User: How does a binder cover a site where exposed tryptophans and a leucine lie among arginines and aspartates? The target is a DUF488 domain-containing protein, and the design is a 68-residue minibinder.

Target: MAPKRQCAAMTTIMTKRIYEAPASSDGARVLVDRLWPRGVSRDAAQLTDWLRDIAPSNELRELFHSKPELWDEFCERYARELDAHPQALKPLKDLVAKAPVTLLYASREEAHNNAVALKNYLEGRQSEEGGSPAADGRRE

Starting design: QQEDLEEEIEQMLYYEAQEQFSEIYYEIYKNNPGISDATLEKIYKILYKEFHKKFKKKLKKFKKLLKQ

In silico complex, binder last:
Amino acid sequence: MAPKRQCAAMTTIMTKRIYEAPASSDGARVLVDRLWPRGVSRDAAQLTDWLRDIAPSNELRELFHSKPELWDEFCERYARELDAHPQALKPLKDLVAKAPVTLLYASREEAHNNAVALKNYLEGRQSEEGGSPAADGRRE
Amino acid sequence: QQEDLEEEIEQMLYYEAQEQFSEIYYEIYKNNPGISDATLEKIYKILYKEFHKKFKKKLKKFKKLLKQ
Repeated sequence: MAPKRQCAAMTTIMTKRIYEAPASSDGARVLVDRLWPRGVSRDAAQLTDWLRDIAPSNELRELFHSKPELWDEFCERYARELDAHPQALKPLKDLVAKAPVTLLYASREEAHNNAVALKNYLEGRQSEEGGSPAADGRRE
Repeated sequence: QQEDLEEEIEQMLYYEAQEQFSEIYYEIYKNNPGISDATLEKIYKILYKEFHKKFKKKLKKFKKLLKQ
């Protein structure tokens, strides 16, 4: 019996700077920043939704803004913020369950930003929810 | 050191203004799903100008204080 209930077979989650041109491969385009991006018209953004309430708090942003070496701490704190507000995640989880989603962000830092942290959070929680406790630390 | 502090204050004040702008703009966006993009663009420009004028005034005041 295949575990189709991992159902929650999460479709692809991508991240992309909002300043890059929209593409059909983006799927659902979701802005996850607290601030509307400078210089982007609503028409140019072609958003499926703006989920401002899911963005990191101002306090967390300030921590990371001046101390990029604290990426791991940022991700841990952001995960705690997300855990505390599951209702804010609901719309995003619904989109991800149905189709590919691209998380949009404005930061010039493409590897270490809130969208990447959110993607990692969702992928980690999805594994944990869909299977036995994957906390075995099998990573090397 | 003085110039580093001025830059830090400028960034904080700018972010405060952008935060206030984004909060109001988001409420309009969220509560008016049928609003046209052209209308939203006009609202964006009006709100952005309003909040960033306040930013400029605050920055000028802080620069005067820091010269002391």

Model: It has to bury greasy surface while leaving charged groups with partners or water. All structures and outcomes here are computed, not measured. The binder's first helix runs across target L35, W36 and W50, and its second meets target S41 and R42.

User: What about changing binder E to I at position 19 and D to W at position 37?

Model: E19, in the first helix, forms a salt bridge with target R34, and D37, in the second, with target R42. The variant is predicted to bind worse. No reliable pose emerges, perhaps because both arginines lose their acidic partners.

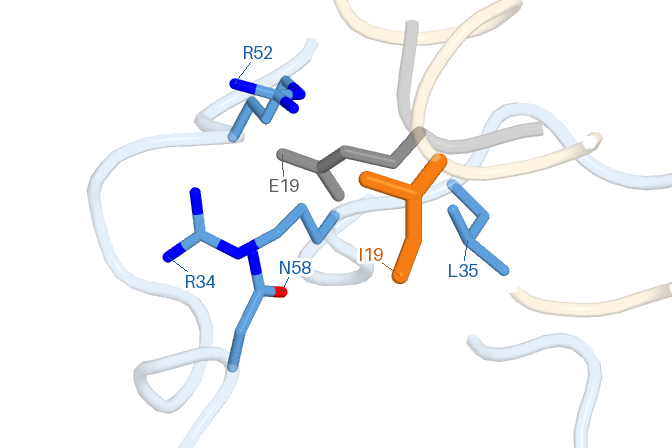
E to I at position 19 near target R34, L35, R52 and N58, with the old side chain gray, the new orange and target residues blue. Here and below, any dashes link polar atoms that lie close in one sampled model; the text goes by what most predictions agree on, which may be fewer bonds.

User: Q to F at position 18 and Y to L at position 29?

Model: Q18 touches target L35 and hydrogen-bonds to the W36 backbone; Y29 touches target R42 and W50, bonding to the latter's backbone. The pair is predicted to be tolerated, without gain, and is not kept. F18 grazes target L35, L29 retains target W50, and binder Y15 gains a possibly compensating hydrogen bond to target N58.

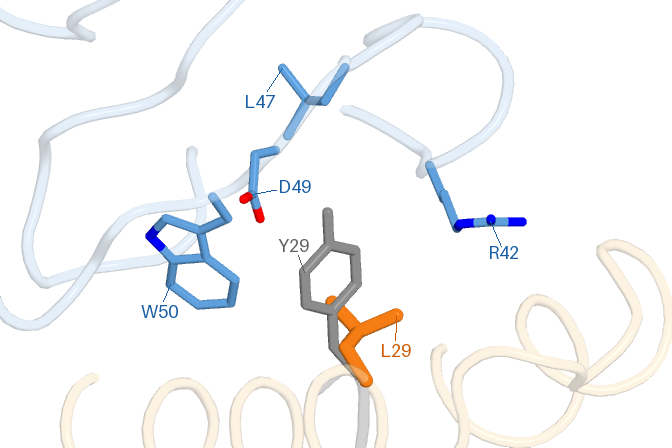
Y to L at position 29, with target R42, D49 and W50.

User: Q to Y at position 11 and Y to A at position 25?

Model: In the first helix, Q11 has no lasting contact, while Y25 lies against target W36 and W50. This variant is predicted to bind far better and becomes the working design. Y11 reaches target H65, and A25 just brushes target W50. Binder Y15 and Y29 gain hydrogen bonds to target N58 and D49 respectively, and binder Y44 meets target R42. Less bulk may let the helices settle, though neither change is isolated.

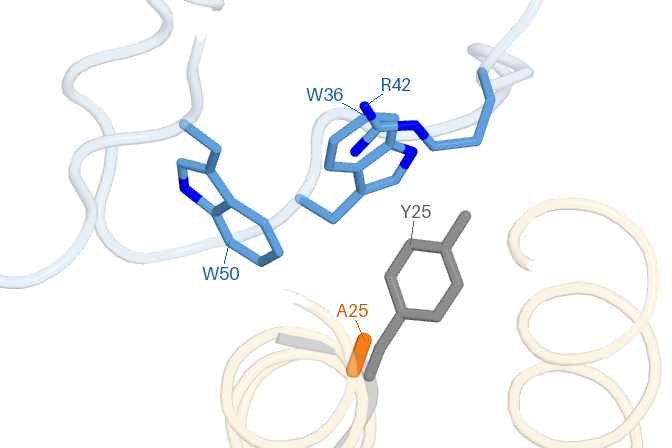
Y to A at position 25, beside target W36, R42 and W50.

User: F to L at position 21 and L to Y at position 40?

Model: F21 rests on target W36, and L40, in the second helix, on target R42. The pair is predicted to be very damaging. No dependable pose results; lost aromatic packing or crowding by tyrosine could be responsible.

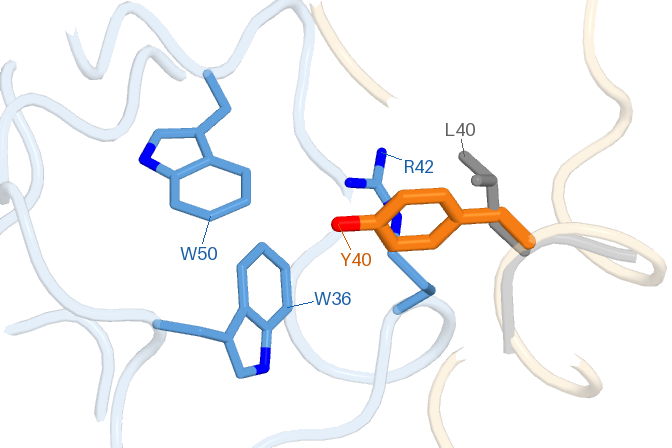
L to Y at position 40, overlaid on the earlier pose near target W36, R42 and W50.

User: E to Y at position 19 and K to N at position 30?

Model: E19 now bridges target R34 and R52 and touches L35, while K30 pairs with target D53. This is expected to be a much weaker binder. Y19 contacts target R34 and L35 and hydrogen-bonds to N58, but N30 holds nothing steadily. That packing apparently cannot replace the charge pairs.

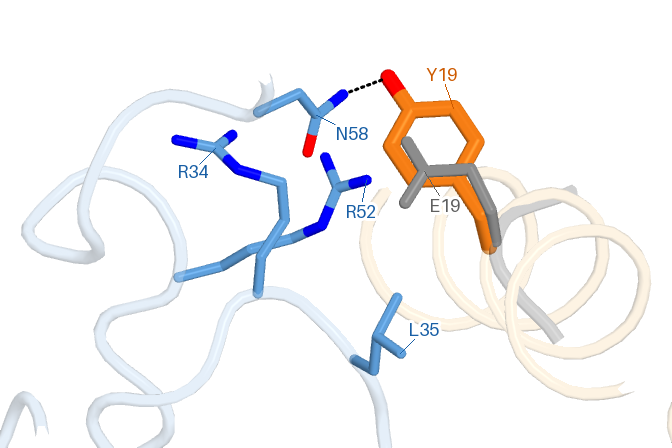
E to Y at position 19, among target R34, L35, R52 and N58.

User: E to D at position 19 and Y to E at position 29?

Model: E19 pairs with target R34 and R52; Y29 lies against target R42 and W50, hydrogen-bonding to D49 and the W50 backbone. The variant is computed to be unfavorable. D19 keeps both salt bridges. E29 pairs with target R42 but abandons W50 and D49, and binder D37 loses that arginine, so position 29 seems the likelier cause.

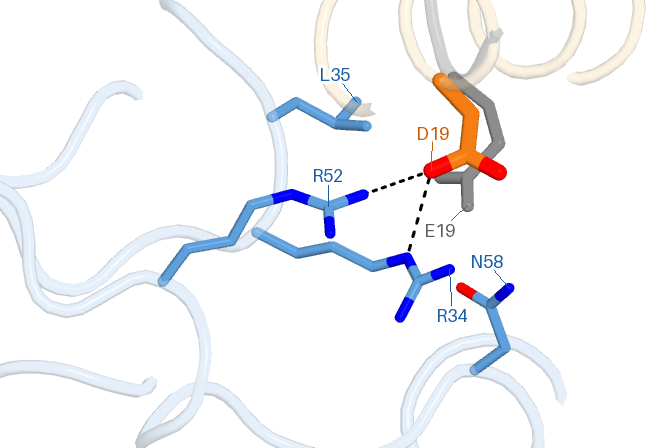
E to D at position 19, with target R34, L35, R52 and N58.

User: Y to F at position 14 and E to Y at position 19?

Model: Y14 leans on target R38, and E19 holds target R34 and R52. The variant is predicted to bind worse. It sits differently, with F14 on target Q87 and A88 and Y19 grazing target D49, suggesting that the acid helps locate the helix.

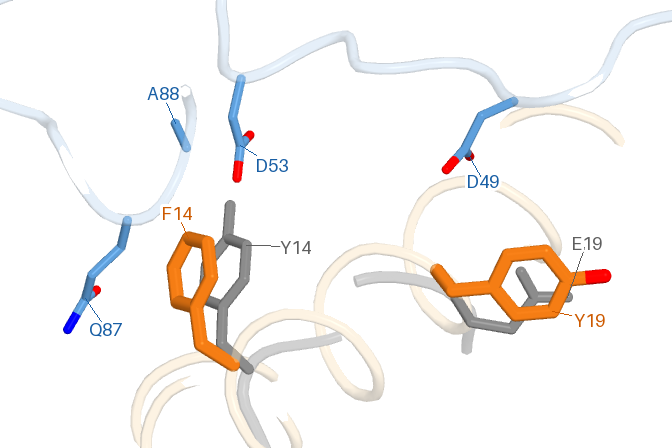
E to Y at position 19 and Y to F at position 14, with the old binder overlaid on the new pose near target D49, D53, Q87 and A88.

User: S to Q at position 22 and Y to E at position 29?

Model: S22 touches target L35 and hydrogen-bonds to the W36 backbone; Y29 covers target R42 and W50. The pair is predicted to be very harmful. The placement is uncertain, but glutamine may be too long for serine's niche, compounding the loss of the ring.

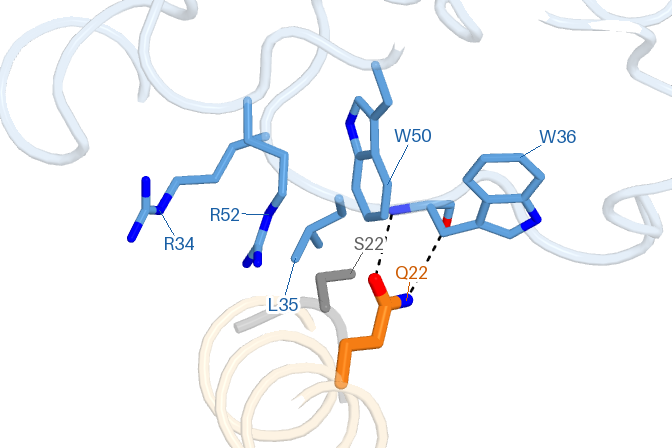
S to Q at position 22, near target L35, W36 and W50.

User: Y to V at position 26 and D to E at position 37?

Model: Y26 spans target W50, R52 and D53, hydrogen-bonding to the last, and D37 pairs with target R42. The variant is predicted to bind far worse. It has no convincing pose. Since glutamate preserves the charge, losing tyrosine's broad face is the more plausible cause.

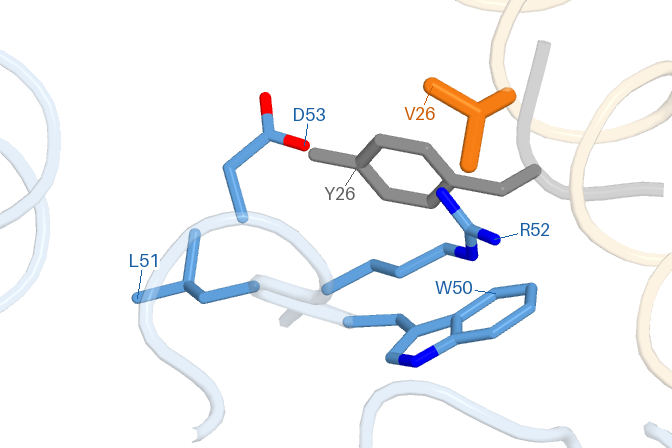
Y to V at position 26, beside target W50, R52 and D53.

User: Q to M at position 18 and Y to L at position 26?

Model: Q18 meets target L35 and the W36 backbone, and Y26 target W50, R52 and D53. The pair is computed to be strongly unfavorable. New contacts cannot be assigned. An earlier variant tolerates replacing Q18, so suspicion again falls on position 26.

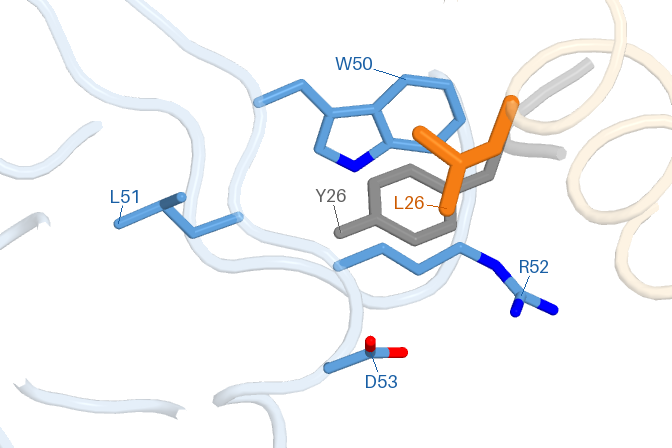
Y to L at position 26, with target W50, R52 and D53.

User: Y to K at position 14 and E to L at position 19?

Model: Y14 contacts target R38, and E19 target R34, L35 and R52. This is expected to be a far weaker binder. In an altered pose, K14 pairs with target D53 and L19 touches target R42. A more positive helix probably suits the original arginine-rich patch poorly.

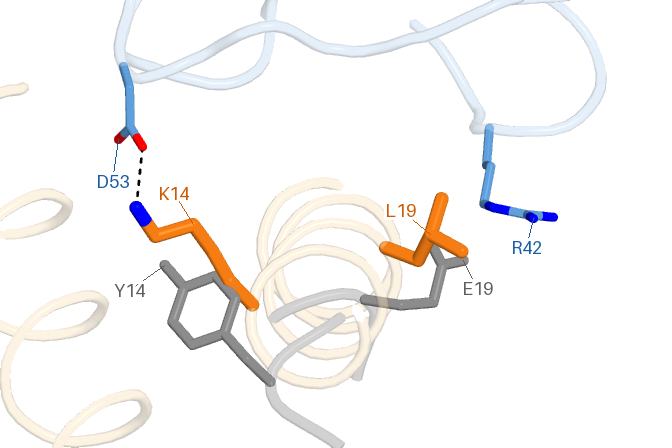
E to L at position 19 and Y to K at position 14, with the old binder overlaid on the new pose near target R42 and D53.

User: Q to L at position 18 and Y to R at position 29?

Model: Q18 bonds to the target's W36 backbone, and Y29 engages target R42, D49 and W50. The changes are predicted to be severely damaging. No trustworthy pose appears; the new arginine may repel target R42.

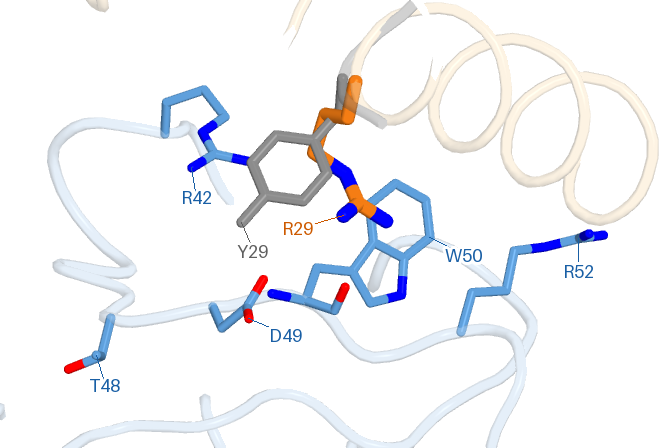
Y to R at position 29, overlaid on the earlier pose near target R42, D49 and W50.

User: F to L at position 21 and Y to F at position 44?

Model: From different helices, both rings touch target W36, and Y44 also meets target R42. The variant is predicted to bind much worse. L21 shifts to target L35, F44 keeps only target W36, and binder S22 moves its backbone hydrogen bond from target W36 to R34. Even conservative changes seem to disturb the fit around this tryptophan.

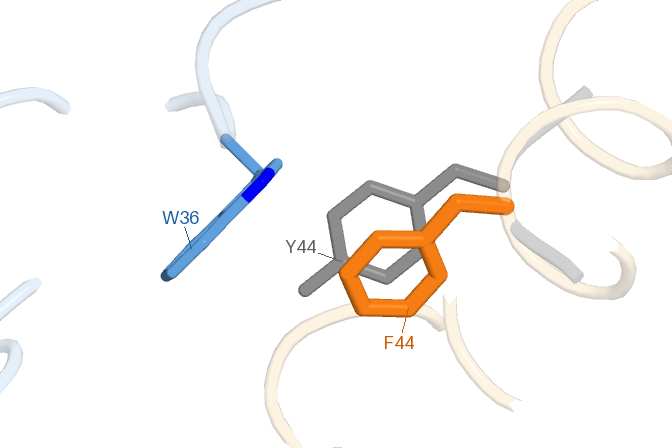
Y to F at position 44 beside target W36, with the old binder overlaid on the new pose.

User: Y to F at position 14 and E to F at position 19?

Model: Y14 rests against target R38, while E19 bridges target R34 and R52. The pair is computed to be highly unfavorable. The binder relocates, F14 reaching target Q87 and A88 and F19 finding no steady partner, plausibly for want of the anchoring acid.

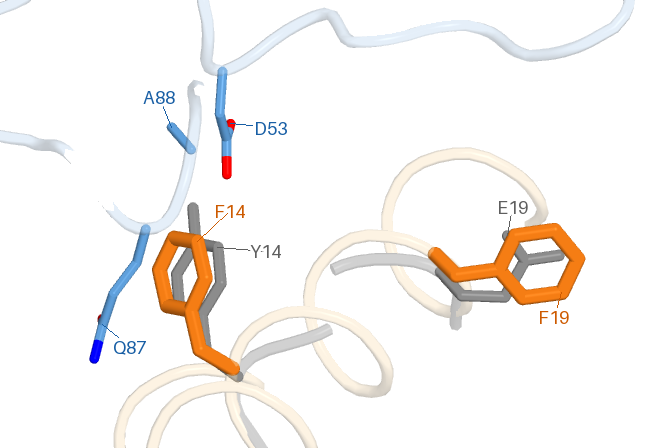
E to F at position 19 and Y to F at position 14, with the old binder overlaid on the new pose near target D53, Q87 and A88.

User: Y to F at position 15 and Y to R at position 29?

Model: Y15 touches target L35 and R61 and hydrogen-bonds to N58 and R61; Y29 engages target R42, D49 and W50. The variant is predicted to be very harmful. Its pose is unresolved, and either the missing hydroxyl or the added positive charge could matter.

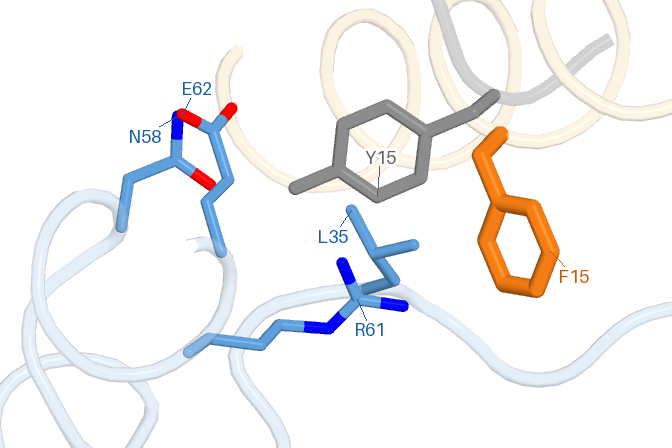
Y to F at position 15, overlaid on the earlier pose near target L35, N58 and R61.

User: E to D at both positions 19 and 41?

Model: E19 pairs with target R34 and R52, and E41, in the second helix, touches target S41. The variant is predicted to be advantageous and becomes the working design. D19 keeps both bridges and adds a hydrogen bond to target N58. D41 touches target S41 and R42 and bonds to the backbone of R42 and D43. Shorter acids may fit more snugly, though D19 also appears in an unfavorable variant and cannot take sole credit.

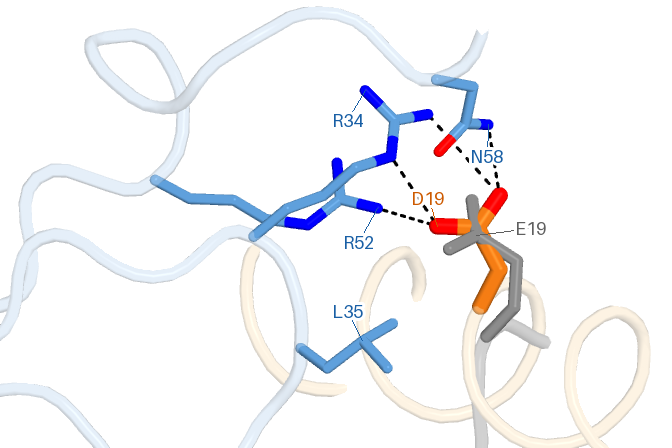
E to D at position 19, among target R34, L35, R52 and N58.

User: Y to L at position 14 and S to P at position 22?

Model: Y14 touches target R38, and S22 bonds to the target's W36 backbone. This is expected to be a much weaker binder. No clear pose forms; proline removes the hydroxyl and probably distorts the helix.

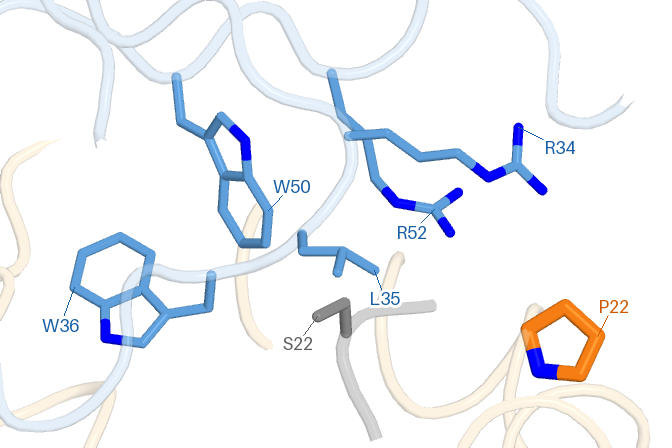
S to P at position 22, overlaid on the earlier pose near target L35 and W36.

User: S to Q at position 22 and A to K at position 38?

Model: S22 nestles against target L35 and W36, while A38, in the second helix, has no regular partner. The variant is predicted to bind far worse. Its contacts are uncertain, but glutamine at position 22 again accompanies a large loss, suggesting limited room.

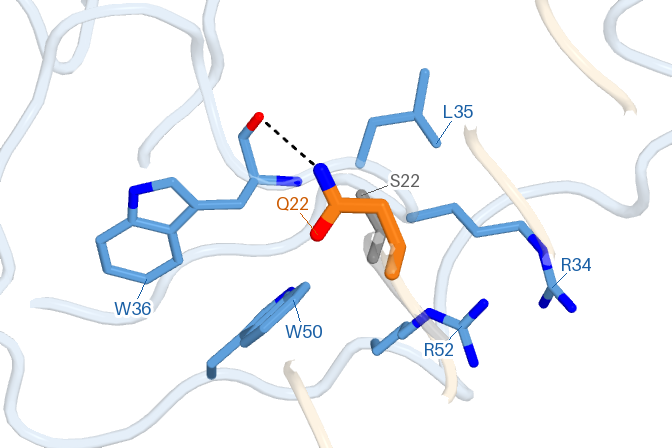
S to Q at position 22, with target R34, L35 and W36.

User: Which design comes out best, and what does this target want?

Model: The best carries Q to Y at position 11, Y to A at position 25, and E to D at positions 19 and 41. It is predicted to bind far better than the start, with a confidently modelled interface.

Final design: QQEDLEEEIEYMLYYEAQDQFSEIAYEIYKNNPGISDATLDKIYKILYKEFHKKFKKKLKKFKKLLKQ

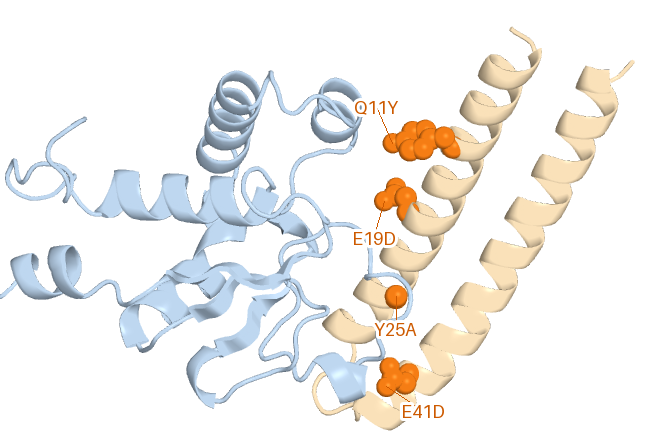
The final complex, with the target pale blue, the binder pale orange and changed side chains as orange spheres.

Because the changes come in pairs, individual preferences are inferred. The predictions favor acids at binder position 19, facing target R34 and R52, and position 37, facing target R42, with aspartate at 41 against the target backbone. They favor small residues in the middle: serine at 22 by target W36 and alanine at 25 by target W50. Around these they favor aromatics: F21 and Y44 on target W36, Y26 and Y29 on target W50, and Y11, Y14 and Y15 on target H65, R38 and N58 respectively.

They disfavor variants with an uncharged residue at binder position 19, glutamine or proline at 22, or no ring at 21 or 26. At position 29, leucine appears tolerable, but either charge is best avoided.